Biochemist: The target is a DUF3168 domain-containing protein from Acinetobacter rudis.

Target sequence: MTVLPIFKMIRTNADLLKIFGDRIYDSEAPLETKAPYIVWQIVSGTPYRGIDCAGDTDNLMFQVMIYDTNQLKAMQLREQVRQVLENDCIINNSQINLKDPVTKLHGRGFDANWILER

Starting binder: SPLVDRLMAELERIERENADEETVDREGERIYQAIADLSRRLRFARLALRGGDEEAAEEIRDLEEQIAQLEGIAPRLMEFDHEREAAEARRHN

Structure prediction before any mutation:
């Protein structure tokens, strides 16, 4: 899994580190997590493991969601995260919008693909 | 810039017509999508300048101006949306 690269990429950006701190979660955030926070997850694809993939690339699709108390703030933060990640990922043009019925937070996100050599 | 003028005009219409959440969402996405597109073009123009394409300098200035104008529009939409949410909360109390 490429979990660590996403967490590391976000936290090595000074602005994103200041905004999000440690609040970058794989698959699910704790219920009482303060906004804003990031939830990411692998959506499709399985990385090659134990297979000789010389000359091949892995393509892993993952989703990034930003949650905040205001919809436009969540959009702004999504854009900041997208700009950092698109240096190393192919960002799909999907715009993911939802409102969590329990926390009442606005979720704004995107899908992306990692192109892994070998 | 025609892009900035269109987005400002839509914001003014949203404020005038007291538009709903869905309309605010659409305008917000248009503003931030425009910023994203311009920022991507700006990144490539800066790479071209570093690579010796001196003509990229004018494009950089134009892109920076448009981005700055859009970033000036976004807080106004955020203020409208904040007031819209507060009014909705008062109706449910």
């Amino acid at each position: 899994m490429t979990v660590l690269p996403i967490f590391k990429m976000i936290r090595t950006n000074a602005d994103l580190l200041k905004i999000f701190g440690d609040r970058i979660y794989d698959s699910e955030a704790p219920l009482e997590t303060k906004a804003p926070y990031i939830v990411w997850q692998i959506v499709s694809g399985t990385p090659y493991r134990g297979i000789d993939c010389a000359g091949d690339t892995d393509n892993l699709m993952f989703q990034v969601m930003i949650y905040d108390t205001n919809q436009l703030k969540a959009m702004q933060l999504r854009e900041q995260v997208r700009q950092v990640l698109e240096n190393d990922c192919i960002i799909n043009n999907s715009q993911i919008n939802l409102k969590d019925p329990v926390t009442k937070l606005h979720g704004r996100g995107f899908d992306a693909n990692w192109i892994l050599e070998r | 810039s025609p892009l900035v003028d269109r987005l400002m005009a839509e914001l003014e219409r949203i404020e005038r017509e007291n538009a709903d959440e869905e309309t605010v969402d659409r305008e917000g996405e248009r503003i931030y999508q425009a910023i994203a597109d311009l920022s991507r073009r700006l990144r490539f123009a800066r790479l071209a300048l570093r690579g010796g394409d001196e003509e990229a300098a004018e494009e950089i200035r134009d892109l920076e101006e448009q981005i700055a104008q859009l970033e000036g529009i976004a807080p106004r939409l955020m203020e409208f949306d904040h007031e819209r949410e507060a009014a909705e909360a008062r109706r449910h109390n």

All structures and outcomes here are computed, so they are plausible but untested. What do E29R and A36V do to the binder?

Structural biologist: E29 contacts target M75 and Q95 and forms a salt bridge with R78; A36 grazes target E79. The variant underperforms in silico, with no reliable pose. Arginine facing R78 may be repelled.

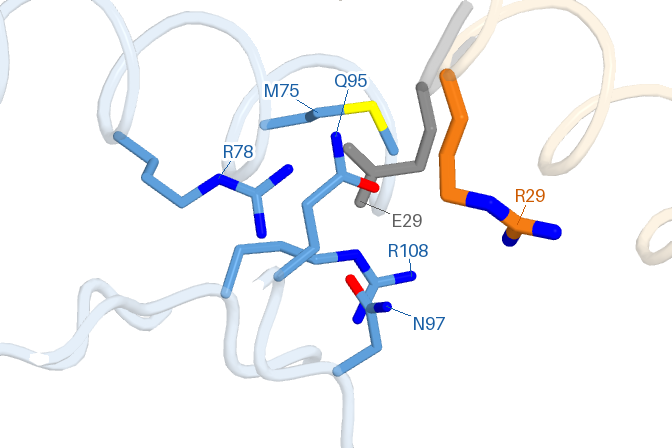
E29R near target M75, R78 and Q95, with the old side chain gray, the new orange and target residues blue. Only one of the repeated predictions is pictured each time, with dashes for its possible hydrogen bonds; the text goes by what most predictions agree on, which may be fewer bonds.

Biochemist: What about E21T with Y32L?

Structural biologist: E21 brushes target Q71 and H106, while Y32 rests against target M75 and Q76. Predicted affinity decreases sharply. The placement is uncertain, but leucine may cover that helix less well than a ring.

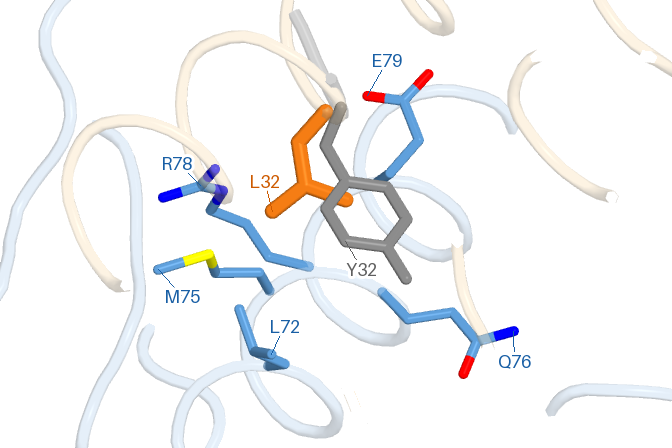
Y32L near target M75 and Q76.

Biochemist: And Y32W with S39N?

Structural biologist: Y32 lies on that same patch, and S39 skims target Q83. This variant is predicted to bind worse. No dependable pose emerges to explain why.

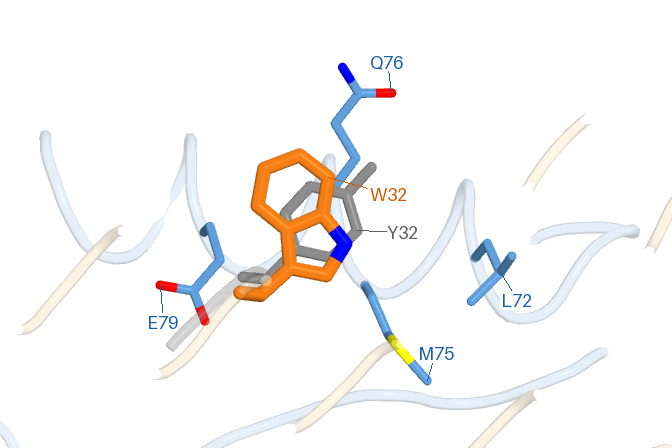
Y32W near target L72, M75, Q76 and E79.

Biochemist: How do R40W and L77F fare?

Structural biologist: R40 hardly reaches target E86; L77, on the binder's third helix, leans on target L72. The predicted effect is strongly negative. Either ring might crowd the interface, though the binding geometry is unresolved.

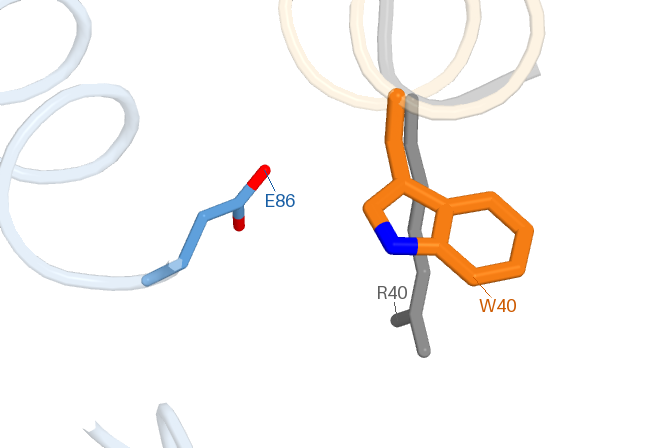
R40W near target E86.

Biochemist: What follows from E21D and A36D?

Structural biologist: Both original residues make marginal contact, E21 with target Q71 and H106, A36 with target E79. The variant is inferior by the score and lacks a trustworthy pose. Aspartate near E79 could bring like charges together.

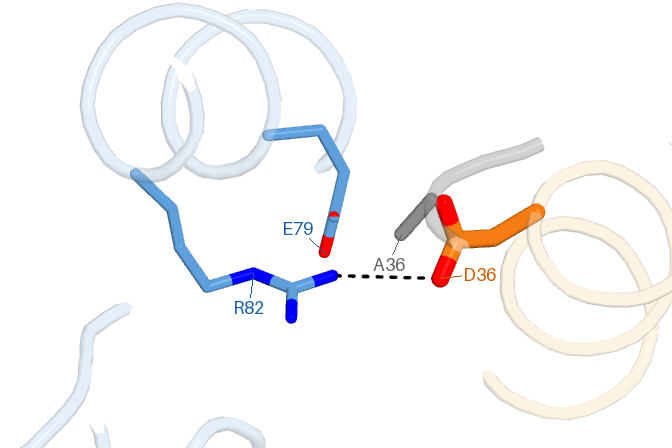
A36D near target E79 and R82.

Biochemist: Y32Q with E85H?

Structural biologist: Y32 covers target M75 and Q76; E85 grazes target T69, N70 and H106. The pair is predicted to bind much worse, with no settled placement. Losing the aromatic face is one possible cause.

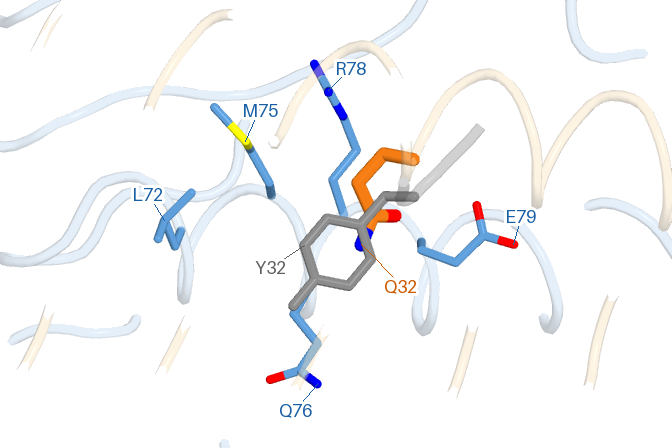
Y32Q near target M75 and Q76.

Biochemist: What happens with E29Q and Y32E?

Structural biologist: E29 pairs with target R78, and both original residues contact target M75. Predicted affinity decreases steeply. The pose is unreliable, but removing a salt bridge and putting charge against methionine could both be costly.

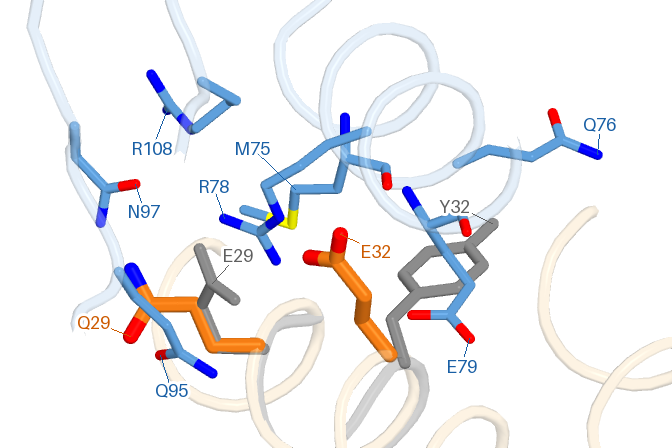
Y32E and E29Q near target M75, Q76 and R78.

Biochemist: And Q33L with S39N?

Structural biologist: Q33 hydrogen-bonds to target Q95, and S39 skims target Q83. The predicted effect is negative, and no convincing complex forms. Leucine's side chain cannot hydrogen-bond, which may matter.

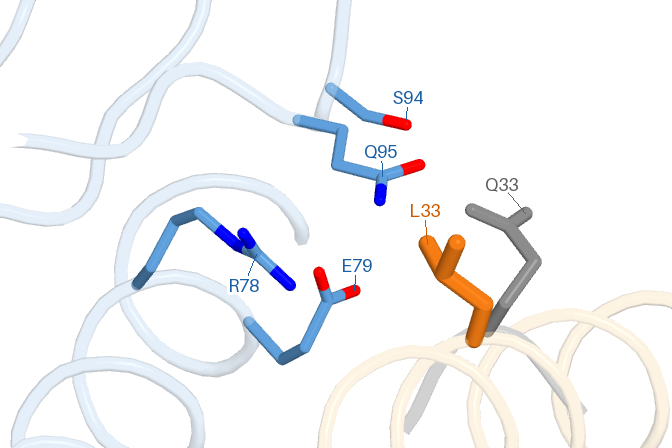
Q33L near target R78, S94 and Q95.

Biochemist: How about R40Q and R50K?

Structural biologist: R40 just reaches target E86; R50 has no stable contact. This variant far outperforms the start in silico and becomes the incumbent. Q40 hydrogen-bonds to the backbone of target I91, and binder Q33 to that of target N93, although binder R43 loses its salt bridge with E86. K50 still has no lasting partner. An amide plausibly suits the exposed strand backbone, but the substitutions are not separated.

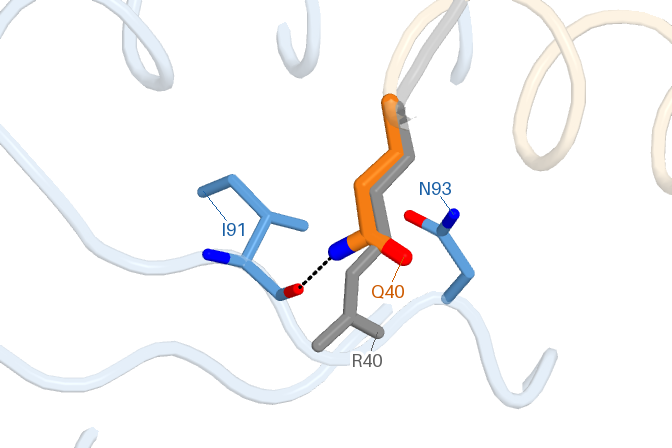
R40Q near target I91 and N93.

Biochemist: What do E21W and Y32N do to that design?

Structural biologist: E21 brushes target Q71, and Y32 now spans target M75, Q76 and E79. The variant is far inferior by the score, without a credible pose. Asparagine is probably too small to cover that patch.

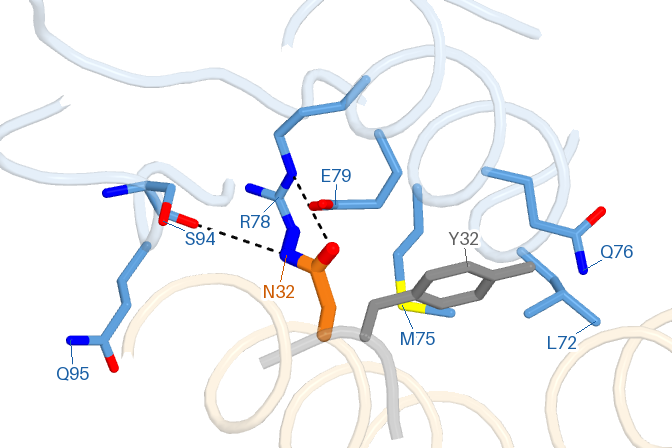
Y32N near target M75, Q76 and E79.

Biochemist: D25W with L77S?

Structural biologist: D25 sits against target Q71, and L77 against target L72. Predicted affinity decreases greatly. The geometry is uncertain, but tryptophan may crowd Q71 while serine gives up a hydrophobic contact.

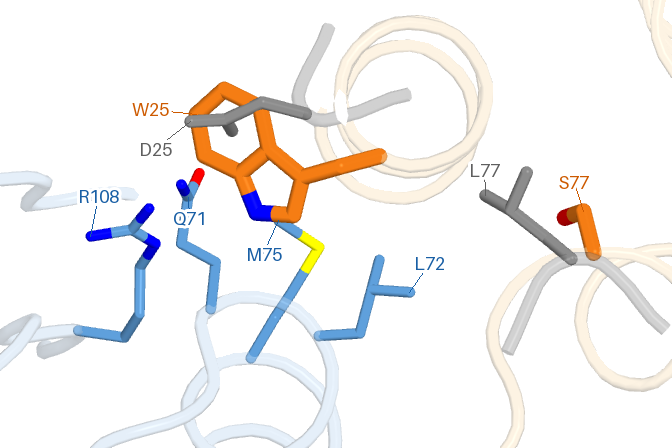
D25W and L77S near target Q71 and L72.

Biochemist: What about Y32W with R43Q?

Structural biologist: Y32 lies across target M75, Q76 and E79; R43 grazes target E86 and N87. The variant is predicted to bind better and becomes the incumbent. W32 keeps the same partners, while Q43 hydrogen-bonds to the backbone of E86. That bond may help. Tryptophan also appeared in a losing pair, so its contribution may depend on context.

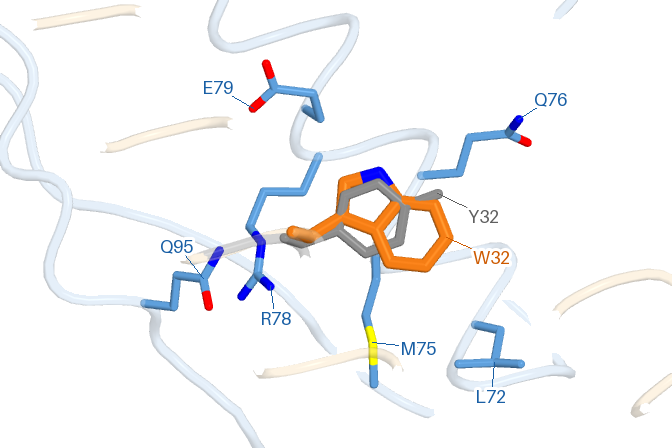
Y32W near target M75, Q76 and E79.

Biochemist: And E29A with A36Y?

Structural biologist: E29 contacts target M75 and hydrogen-bonds to N97. A36 nestles against target R82, its backbone bonding to N93. The variant underperforms heavily in silico, with no reliable placement. Alanine drops E29's polar group, and tyrosine may not fit A36's space.

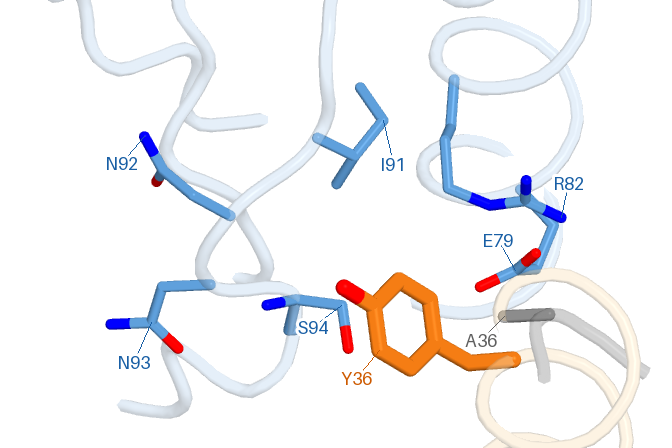
A36Y near target R82 and N93.

Biochemist: How do G28D and M78R fare?

Structural biologist: G28 lies at the edge of target L72 and M75; M78 rests on target L72, K73 and Q76. They are predicted to bind much worse. The pose is undetermined, but both add charge near nonpolar side chains, and K73 could repel arginine.

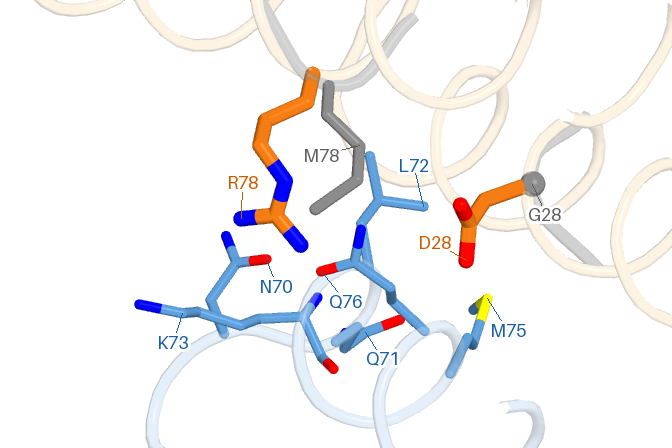
M78R and G28D near target L72, K73 and M75.

Biochemist: E21L with E71L?

Structural biologist: Binder E21 brushes target Q71, and binder E71 brushes target Q83. The predicted effect is negative. Neither leucine finds a steady partner. Binder E29 gains a hydrogen bond to Q71, but bonds to target N97 and N93 disappear, so the cost may be indirect.

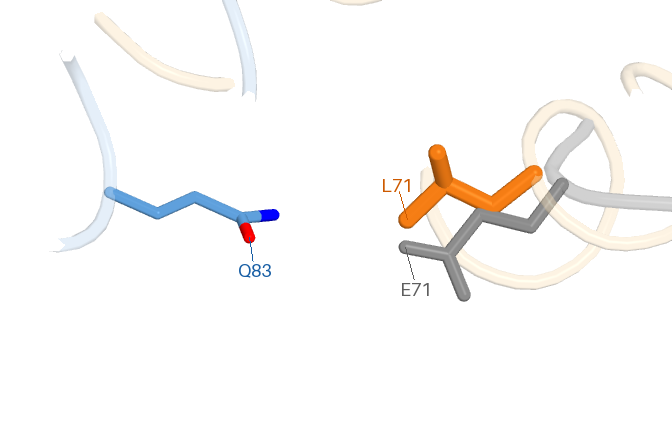
E71L near target Q83.

Biochemist: What follows from S39D and Q43K?

Structural biologist: S39 hydrogen-bonds to target R82, and Q43 to the backbone of target E86. Predicted affinity decreases sharply. D39 bonds to target Q83 and K43 forms a salt bridge with E86, but binder bonds to target I91 and N93 vanish. An exposed charge pair seems a poor exchange for that network.

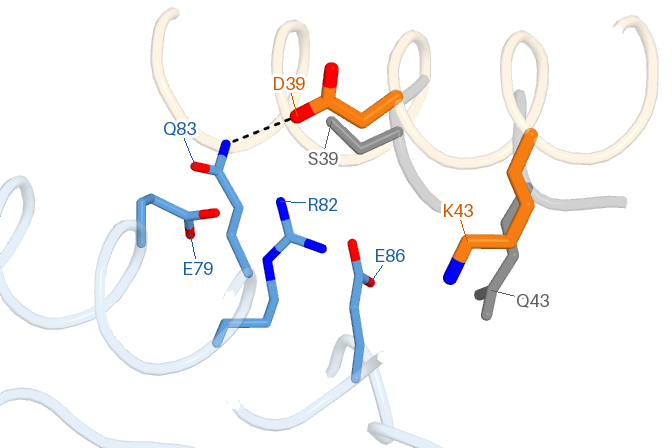
S39D and Q43K near target R82, Q83 and E86.

Biochemist: And Q33N with S39N?

Structural biologist: Q33 contacts target Q95 and bonds to the backbone of N93; S39 bonds to target R82. The variant is superior by the score and becomes the incumbent. N33 hydrogen-bonds to target R78 and, through its backbone, to Q95, while N39 lies against R82. Binder Q40 adds bonds to target N92 and S94. The shorter amide may let the helix seat better, although neither substitution is isolated, and S39N also featured in losing pairs.

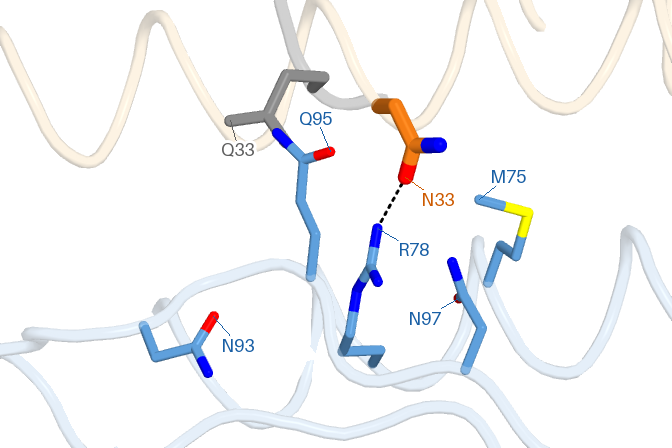
Q33N near target R78, N93 and Q95.

Biochemist: What about Q43H with E79A?

Structural biologist: Q43 now bonds to the backbone of target E86, C89 and I91; binder E79 has no lasting contact. The variant underperforms in silico. A79 likewise finds no steady partner, H43 merely rests on E86, and the binder shifts, losing N33's bonds to target R78 and Q95. Histidine apparently cannot reproduce glutamine's bonding.

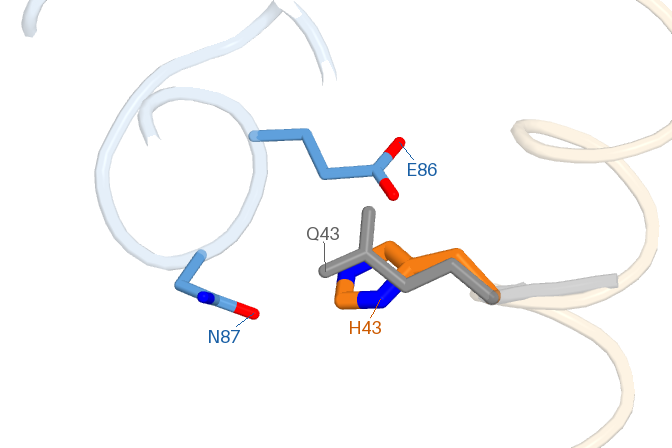
Q43H near target E86 and N87.

Biochemist: And Q43H with E85Q?

Structural biologist: Q43 holds that same backbone, and E85 hydrogen-bonds to target N70. This pair is predicted to bind worse. H43 again only lies against E86, Q85 hardly reaches N70, and the pose moves. The repeated pattern implicates histidine without proving it responsible.

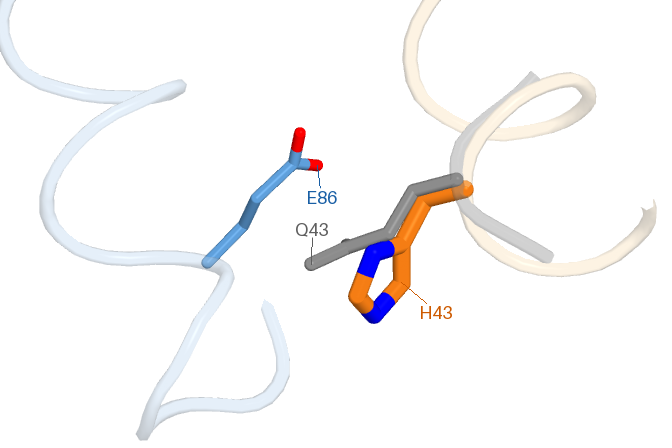
Q43H near target E86.

Biochemist: Which design is best overall?

Structural biologist: The one carrying Y32W, Q33N, S39N, R40Q, R43Q and R50K. It is predicted to bind far better than the start, with a confidently modelled interface.

Final binder: SPLVDRLMAELERIERENADEETVDREGERIWNAIADLNQRLQFARLALKGGDEEAAEEIRDLEEQIAQLEGIAPRLMEFDHEREAAEARRHN

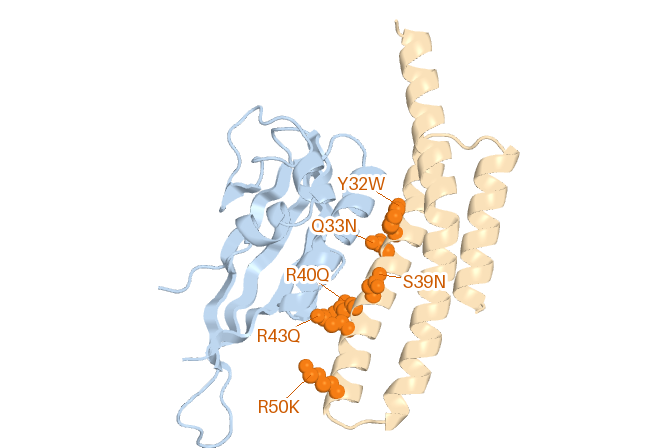
The final complex, with the target pale blue, the binder pale orange and side chains differing from the start as orange spheres.

Biochemist: What does this target want from a binder?

Structural biologist: The predictions favor neutral amides on the binder's second helix: glutamines at 40 and 43 for the target backbone at E86, C89, I91 and N92, and asparagines at 33 and 39 against target R78, Q95 and R82. They favor an aromatic at 32 over target M75, Q76 and E79, and glutamate at 29 near target Q71 and R108.

Nonpolar binder residues supply the packing, L77 and M78 on target L72, and F44 and L47 on target I90. Binder D81 and E85 bond to target N70.

Since substitutions come in pairs, the cautions are tentative: avoid nonaromatic residues at 32, anything larger than alanine at 36, added charge around target L72, and lysine or histidine in place of binder Q43.